A methionine flanked by a glutamate and a histidine stands out in a long loop of this target, an SMI1/KNR4 family protein from Pseudomonadota. The binder is an antibody Fv, with its heavy chain (HC) and light chain (LC) each numbered sequentially. All structures here are models, so every effect on binding is a prediction and not a measurement.

Target sequence: MRRYHSHLGRDIVLTGGSARDLAPGQFGVLAIDGGAGGWSVVHKGPDGEVVELNNEMHFELPEEALGFVKELIGLMASEDPAA

Starting design: VH: EVQLQQSGPELVKPGASVKMSCKASGYNFTRYNMHWVKQKPGQGLEWIGYIRFYNGGTKYNEKFKGKATLTSDKSSSTAYMELSSLTSEDSAVYYCARGFRTFYWGQGTLVTVSA VL: DIVMTQSPATLSVTPGDRVSLSCRASQSLLVYLHWYRQKSHESPRLLIKYAKVLESGIPSRFSGSGSGSDFTLSINSVEPEDVGVYYCQNSYNVPYTFGSGTKLEIK

Folding the sequences together gives this model.
Amino acid sequence: MRRYHSHLGRDIVLTGGSARDLAPGQFGVLAIDGGAGGWSVVHKGPDGEVVELNNEMHFELPEEALGFVKELIGLMASEDPAA
Amino acid sequence: EVQLQQSGPELVKPGASVKMSCKASGYNFTRYNMHWVKQKPGQGLEWIGYIRFYNGGTKYNEKFKGKATLTSDKSSSTAYMELSSLTSEDSAVYYCARGFRTFYWGQGTLVTVSA
Amino acid sequence: DIVMTQSPATLSVTPGDRVSLSCRASQSLLVYLHWYRQKSHESPRLLIKYAKVLESGIPSRFSGSGSGSDFTLSINSVEPEDVGVYYCQNSYNVPYTFGSGTKLEIK
């Protein structure tokens, strides 16, 4: 099962499948063992390289993983402080 | 409060091995990896690798494969690093650091390799 | 491996100066860039996480900016206690790599 989210113009794919479900530039929230092993967060780069963003830790709930990705995207989009 | 207590300094001869420890407390250590970092005197930082307390899985910087071996003991919340076939190039401070998103560092273990 | 390039190597300043330290990555890190300060004979201390987020207990004169591959640590008004070596760190992908450091000195 695959669900799509958009946050600040960035795509997040929530899937029980694998990183193959991601297009280049997308973030993924991936189930491990159908969710029984937890959830991981990945990014697929423009060259198709998949990088695990949770540094090989697992989230117990998909909402935790999704919240982490949204926080990360927010940091990427935030304006730098003025001098 | 996160605390990482490393074992004391080691004076060792070339060709020997050394095993150092890093005891974790003040957090849920099964949710975090333990990283190891080398710093030669007056120089920068080099990432050695990590061990995952959860399942004992490891990942190494290719430069340190065959030099460093990472192990852990969940029952004592302790990570270990063994350095083998020591040379003067291995003389450094070795830090353990709790990782997930960022590093929180131990106090370091000084290893001196001297004939 | 992701190469981290810090500049300048040494920065000599007067207390009260505003300073900026540069860190560039050989590829995008998104925001997986962290800044540490290491004082003489101490372990590194986290200052800024995820390029822009001030770590708890760090004075508000410190700030971070940038994303992707070009990052800056700023100190609005340098104090004598800020002496040390500042390192940036890639945590986007293994091997995790550090810049060579910027040494901050007080004139």
């Amino acid at each position: 099962m695959r669900r799509y989210h958009s946050h600040l113009g960035r795509d997040i794919v929530l899937t029980g499948g694998s990183a193959r479900d991601l297009a280049p530039g997308q973030f993924g929230v991936l189930a491990i063992d159908g969710g029984a092993g937890g959830w991981s967060v990945v990014h697929k780069g423009p060259d198709g390289e998949v990088v695990e963003l949770n540094n090989e830790m697992h989230f117990e709930l998909p909402e935790e993983a999704l919240g982490f990705v949204k926080e990360l995207i927010g940091l990427m989009a935030s304006e730098d402080p003025a001098a | 409060e996160v605390q990482l207590q490393q074992s004391g300094p080691e004076l060792v001869k070339p060709g020997a091995s050394v095993k150092m420890s890093c005891k974790a407390s003040g957090y849920n250590f099964t949710r975090y990896n333990m990283h190891w970092v080398k710093q030669k005197p007056g120089q920068g930082l080099e990432w050695i690798g990590y061990i995952r307390f959860y399942n004992g899985g490891t990942k190494y910087n290719e430069k340190f494969k065959g030099k460093a071996t990472l192990t852990s003991d969940k029952s004592s919340s302790t990570a270990y690093m063994e350095l083998s076939s020591l040379t003067s190039e291995d003389s450094a401070v070795y830090y353990c650091a709790r990782g997930f998103r960022t590093f929180y560092w131990g106090q370091g273990t000084l290893v001196t390799v001297s004939a | 491996d992701i190469v981290m390039t810090q500049s300048p190597a040494t920065l000599s300043v007067t207390p009260g100066d505003r300073v900026s330290l540069s860190c560039r990555a050989s590829q995008s890190l998104l925001v997986y860039l962290h800044w540490y300060r290491q004082k003489s004979h101490e372990s590194p201390r986290l200052l800024i996480k995820y390029a822009k987020v001030l770590e708890s207990g760090i004075p508000s004169r410190f700030s971070g900016s940038g994303s992707g591959s070009d990052f800056t640590l700023s100190i609005n008004s340098v104090e004598p206690e800020d002496v040390g070596v500042y390192y940036c760190q890639n945590s986007y992908n293994v091997p995790y790599t550090f810049g060579s450091g910027t040494k901050l000195e007080i004139k």

That methionine is target Met57, and HC Tyr32 and Phe100 start out packed against it. The LC covers the target's helical Leu72, Leu75 and Met76 and reaches its His43, Val51 and Leu53. Each step applies one or more swaps to the working design, the best so far, and is compared with it.

Step 1, HC Phe100Tyr + LC Val31Leu + LC Tyr50Arg, underperforms in silico. HC Tyr100 keeps target Met57 and adds Glu56. However, LC Leu31 loses target Leu72, and LC Arg50 only grazes Leu75, where the tyrosine packed. Poorer cover of the hydrophobic helix may be the cost, though no swap is isolated.

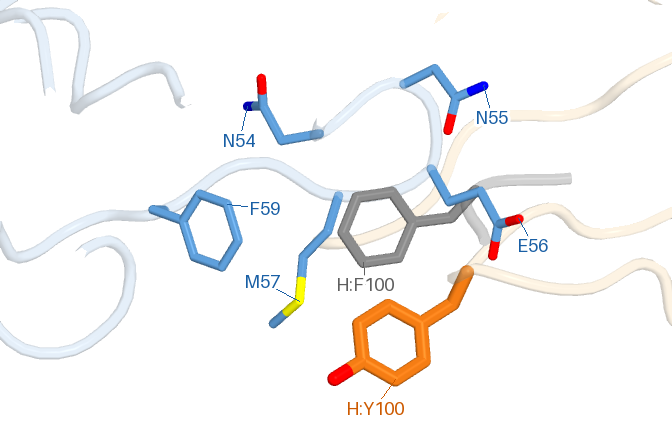
HC Phe100Tyr beside target Glu56 and Met57, with the old side chain gray, the new one orange and target residues blue. These views use one predicted model apiece and draw its polar contacts as dashes; the description keeps to bonds found in a majority of the models.

Step 2 combines HC Asn33Leu + HC Phe100Val + LC Tyr96Ser and underperforms by a wide margin in silico. The variant has no reliable modeled pose. Leucine cannot make the hydrogen bond from HC Asn33 to the target Asn55 backbone, and valine removes the ring on Met57, so several losses may add up.

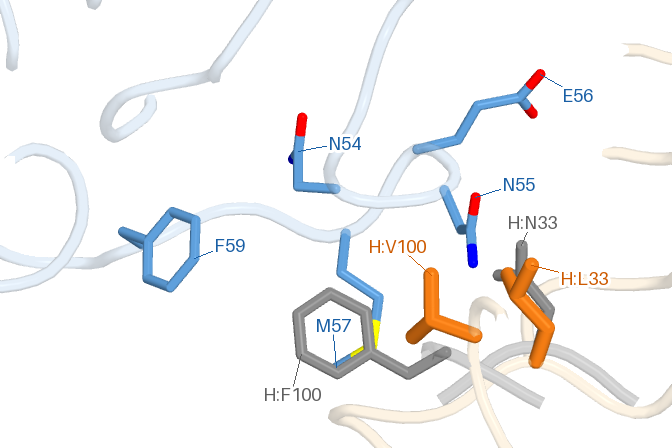
HC Phe100Val and Asn33Leu overlaid on the earlier pose, near target Asn55 and Met57.

Step 3 is LC Tyr92Asn alone, which heavily underperforms in silico. The tyrosine in CDR-L3 hydrogen-bonds to target His43 and packs against Val51 and Leu53, whereas the variant cannot be placed with confidence. Asparagine is polar but short, and probably cannot do both jobs.

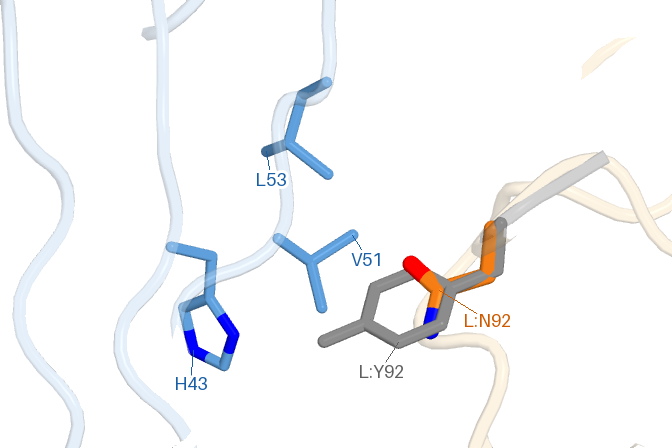
LC Tyr92Asn overlaid on the earlier pose, near target His43, Val51 and Leu53.

In step 4, HC Arg52Phe comes out about level in silico. The CDR-H2 arginine only brushes the target loop, while phenylalanine packs against target His58, and HC Phe100 picks up Phe68. The added packing brings no clear gain, and the swap is not kept.

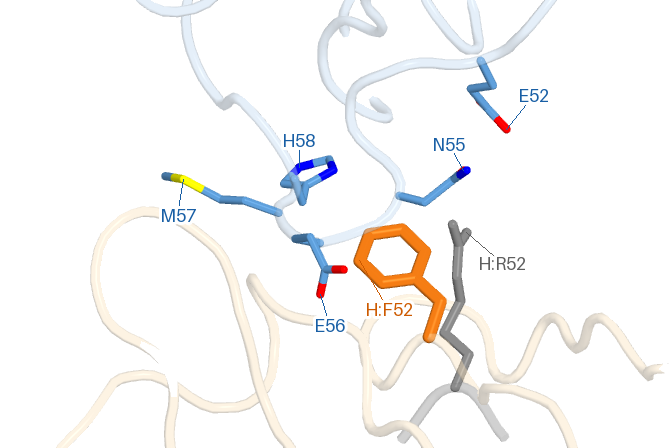
HC Arg52Phe near target Glu52, Glu56 and His58.

Step 5, HC Phe100Met + HC Arg101Phe + LC Leu30Phe, underperforms severely in silico. No dependable pose emerges. HC Phe100 had rested on target Met57, HC Arg101 had skimmed Asn55, and LC Leu30 had fitted against Phe27, His43 and Met76. A ring could crowd that last spot, but any of the swaps may be responsible.

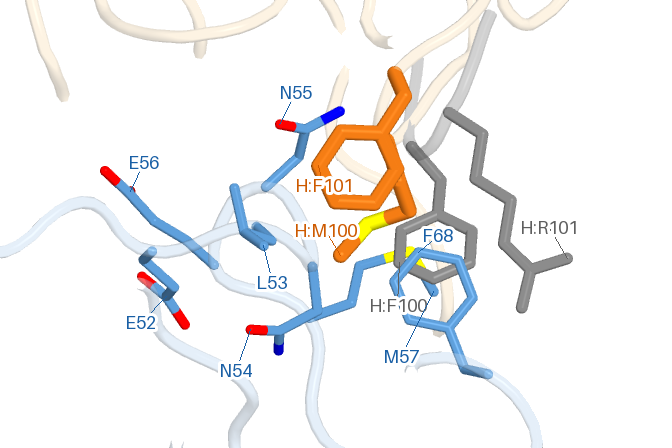
HC Arg101Phe and Phe100Met overlaid on the earlier pose, near target Asn55, Met57 and Phe68.

With HC Tyr32Asp + LC Asn93Asp + LC Tyr96Asp, step 6 underperforms in silico. HC position 32 loses target Met57, and LC Asp96 finds no stable partner. LC Asp93 sits near the like charge of target Glu49, where asparagine packed against Val51. The pose shifts, giving HC Arg52 a salt bridge to target Glu56 but taking LC Tyr50 off Leu75. Extra negative charge plausibly suits this acidic surface poorly.

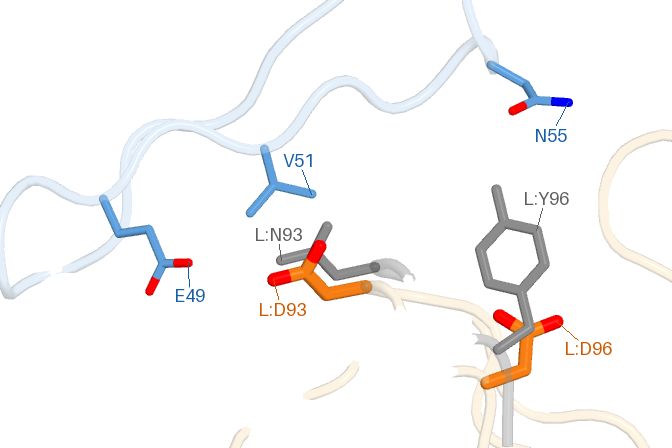
LC Asn93Asp and Tyr96Asp near target Glu49, Val51 and Asn55.

Step 7 tries HC Phe100Arg + LC Lys52Tyr + LC Tyr92Val and greatly underperforms in silico. The model settles on no trustworthy pose. LC Lys52, in CDR-L2, had formed a salt bridge with target Asp80 and hydrogen bonds to Ser78 and the Leu75 backbone, a set tyrosine cannot reproduce. The rings at HC 100 and LC 92 go too, so the lysine's share is unknown.

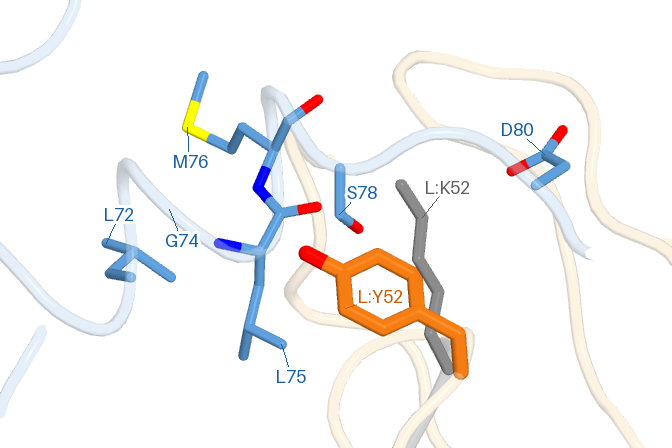
LC Lys52Tyr overlaid on the earlier pose, near target Leu75, Ser78 and Asp80.

LC Val31Ile, step 8, underperforms in silico. Isoleucine touches the same target Leu72, Leu75 and Met76 as valine, and LC Tyr96 gains Glu56, so the contacts do not explain the drop. With leucine also part of a weaker variant, this CDR-L1 position may have little spare room.

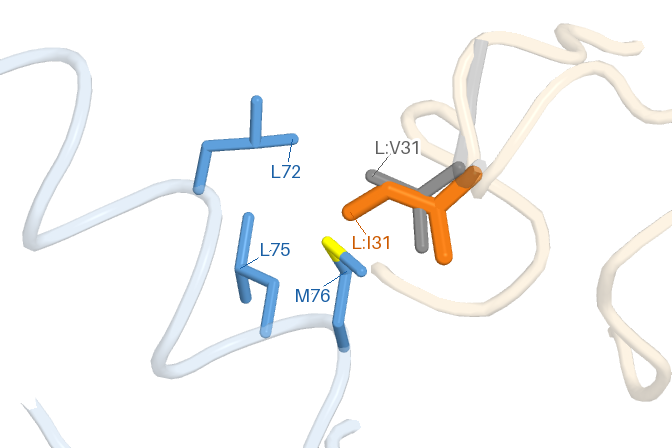
LC Val31Ile against target Leu72, Leu75 and Met76.

HC Arg31Lys, step 9, outperforms in silico and enters the working design. The CDR-H1 arginine barely reaches target Met57 and His58, and the lysine makes no steady contact at this stage. The positive charge is preserved, and direct contacts offer no reason for the gain.

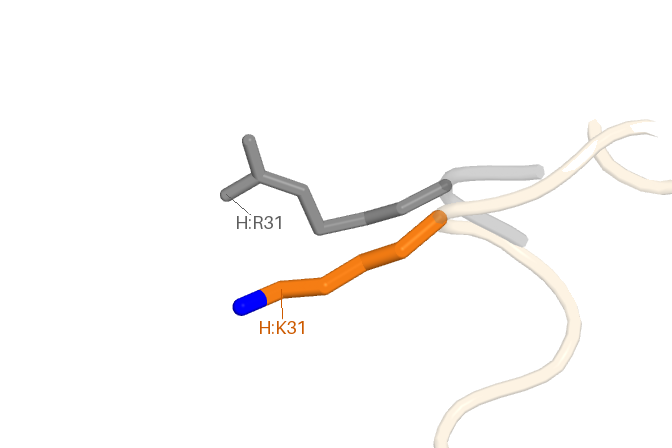
HC Arg31Lys with the old binder overlaid on the new pose and no target residue close enough to draw.

Step 10 tests HC Phe100Val by itself, and it underperforms in silico. In the current model the CDR-H3 phenylalanine packs against target Asn55, while valine touches both Asn55 and Met57. Reaching more residues evidently does not compensate, perhaps because valine offers less surface than a ring.

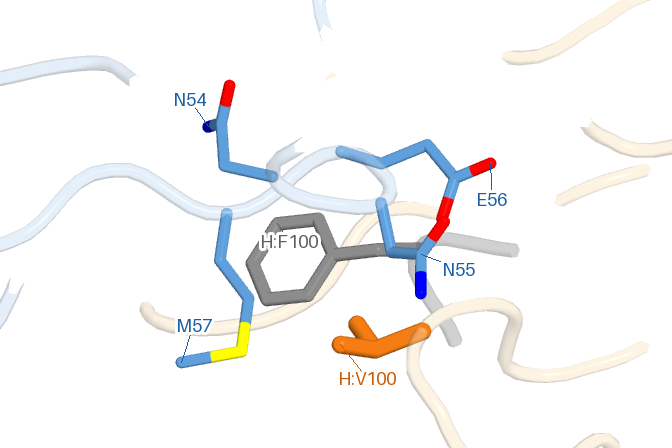
HC Phe100Val near target Asn55 and Met57, with the old binder overlaid on the new pose.

Step 11, HC Tyr50Thr + HC Arg52Asn + HC Arg101Ser, underperforms in silico. HC position 50 is marginal before and after. HC Arg52, however, gives up a salt bridge with target Glu56, and HC Arg101 gives up hydrogen bonds to Asn55 and the Glu52 backbone. The short, neutral replacements seem to lack the reach and charge for this acidic stretch.

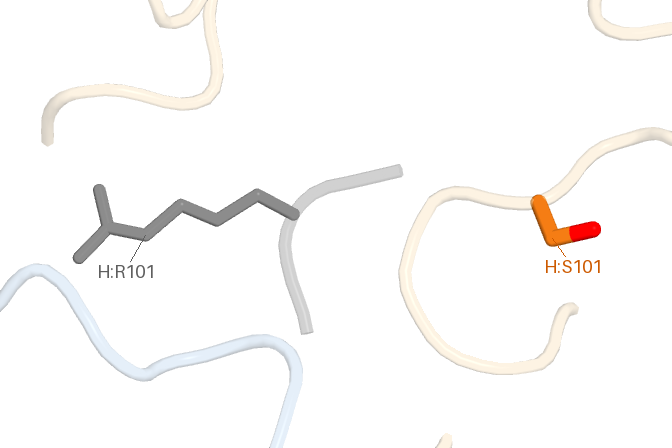
HC Arg101Ser with the old binder overlaid on the new pose and no target residue close enough to draw.

In step 12, LC Ser91Leu outperforms in silico and is carried forward. The CDR-L3 serine has no lasting target contact, while leucine hydrogen-bonds to target Asn55 through its own backbone. HC Asn33 also gains packing on target Asn55, HC Tyr50 a hydrogen bond to Glu52, and HC Arg52 one to the Asn54 backbone. The larger side chain may act indirectly, by seating the binder's loops better.

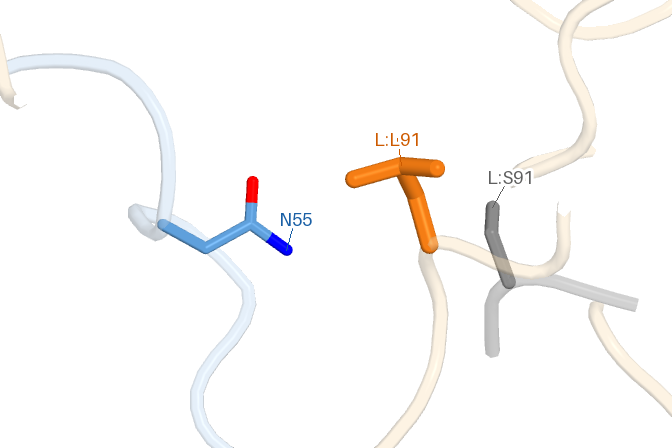
LC Ser91Leu beside target Asn55.

Step 13, LC Lys52Leu + LC Leu91Thr + LC Tyr92Leu, underperforms drastically in silico. Its pose is too uncertain to read. Leucines cannot supply the lysine's salt bridge to target Asp80 or the tyrosine's hydrogen bond to His43, and the swap from step 12 is replaced as well. Given step 3, losing LC Tyr92 might alone be enough.

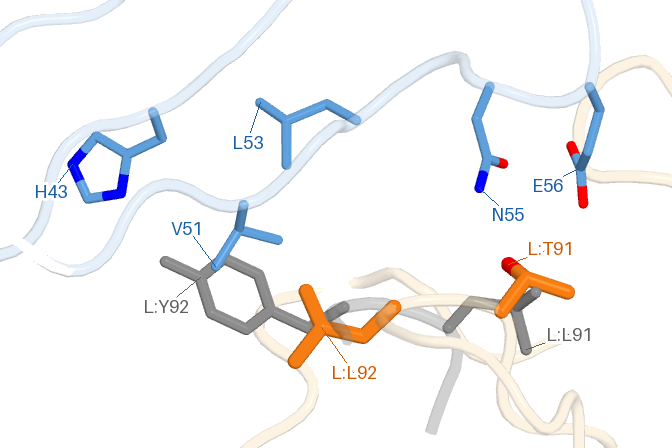
LC Tyr92Leu and Leu91Thr near target His43, Val51, Leu53 and Asn55.

Step 14 brings HC Thr102Asp + LC Asn93Lys + LC Val94Pro and outperforms in silico, so all three join the working design. LC Asn93 had hydrogen-bonded to target Glu49 and packed against Val51, whereas lysine lies along Glu49 and forms a salt bridge with it. HC Asn33 gains a hydrogen bond to the target Asn54 backbone. HC 102 and LC 94 have no steady contact before or after. The charge pair is an attractive explanation and fits step 6, but the other swaps could help by shaping their loops.

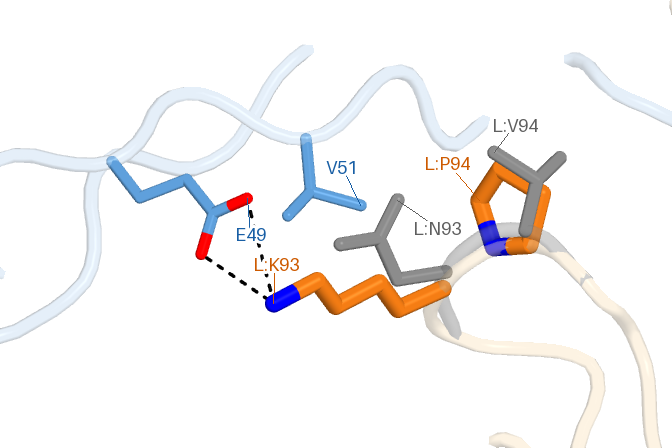
LC Asn93Lys and Val94Pro near target Glu49 and Val51.

Step 15, HC Phe100Gly, sharply underperforms in silico. By now the ring packs against target Met57, Phe59 and Phe68, and glycine offers only a backbone hydrogen bond to Glu56. HC Lys31 loses the links it has acquired to target His58 and Glu64, and HC Asn33 loses Asn54. New contacts from HC His35 and Arg101 do not make up for this, suggesting that the ring both fills a hydrophobic patch and steadies its neighbors.

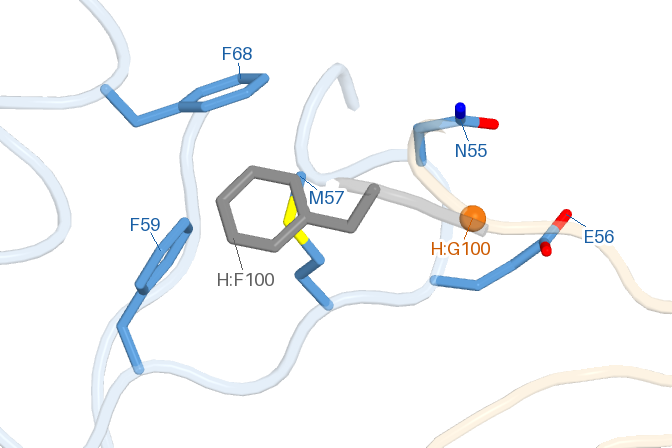
HC Phe100Gly near target Glu56, Met57, Phe59 and Phe68.

HC Asn28Thr, step 16, leaves performance essentially unchanged in silico. Neither residue at this CDR-H1 position holds a contact with the target, and the asparagine stays.

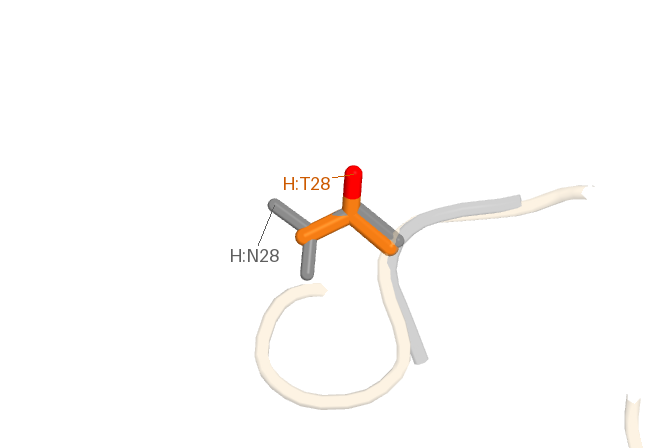
HC Asn28Thr, with no target residue close enough to draw.

The best design overall is the one from step 14, carrying HC Arg31Lys + HC Thr102Asp + LC Ser91Leu + LC Asn93Lys + LC Val94Pro. It far outperforms the starting design in silico, and its interface is predicted with confidence.

Final design: VH: EVQLQQSGPELVKPGASVKMSCKASGYNFTKYNMHWVKQKPGQGLEWIGYIRFYNGGTKYNEKFKGKATLTSDKSSSTAYMELSSLTSEDSAVYYCARGFRDFYWGQGTLVTVSA VL: DIVMTQSPATLSVTPGDRVSLSCRASQSLLVYLHWYRQKSHESPRLLIKYAKVLESGIPSRFSGSGSGSDFTLSINSVEPEDVGVYYCQNLYKPPYTFGSGTKLEIK

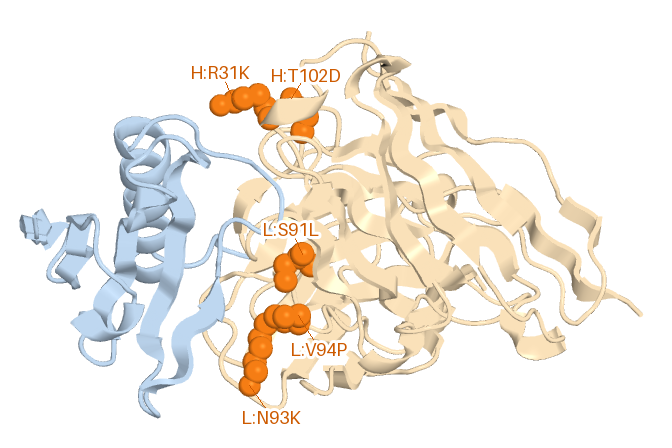
The final complex, with the target pale blue, the binder pale orange and side chains that differ from the start as orange spheres.

For this target, the predictions favor two aromatic anchors: tyrosine at LC 92 against target His43, Val51 and Leu53, and phenylalanine at HC 100 against Met57, Phe59 and Phe68. The best model covers the target helix with LC Leu30, Val31, Tyr32 and Tyr50, and valine is preferred to isoleucine at LC 31. Around target Asn55, it uses hydrogen bonds from HC Asn33 and LC Tyr96, along with leucine at LC 91.

Positive side chains face the target's acids, pairing LC Lys93 with Glu49, LC Lys52 with Asp80, HC Lys31 with Glu64, HC Arg52 with Glu52 and HC Arg101 with Glu71. These pairs are less firmly established than the anchors, and HC Arg52 could be replaced earlier at no clear cost. The predictions argue against shrinking either anchor or enlarging LC 31 and, more tentatively, against placing an acid near target Glu49 or removing several polar contacts at once.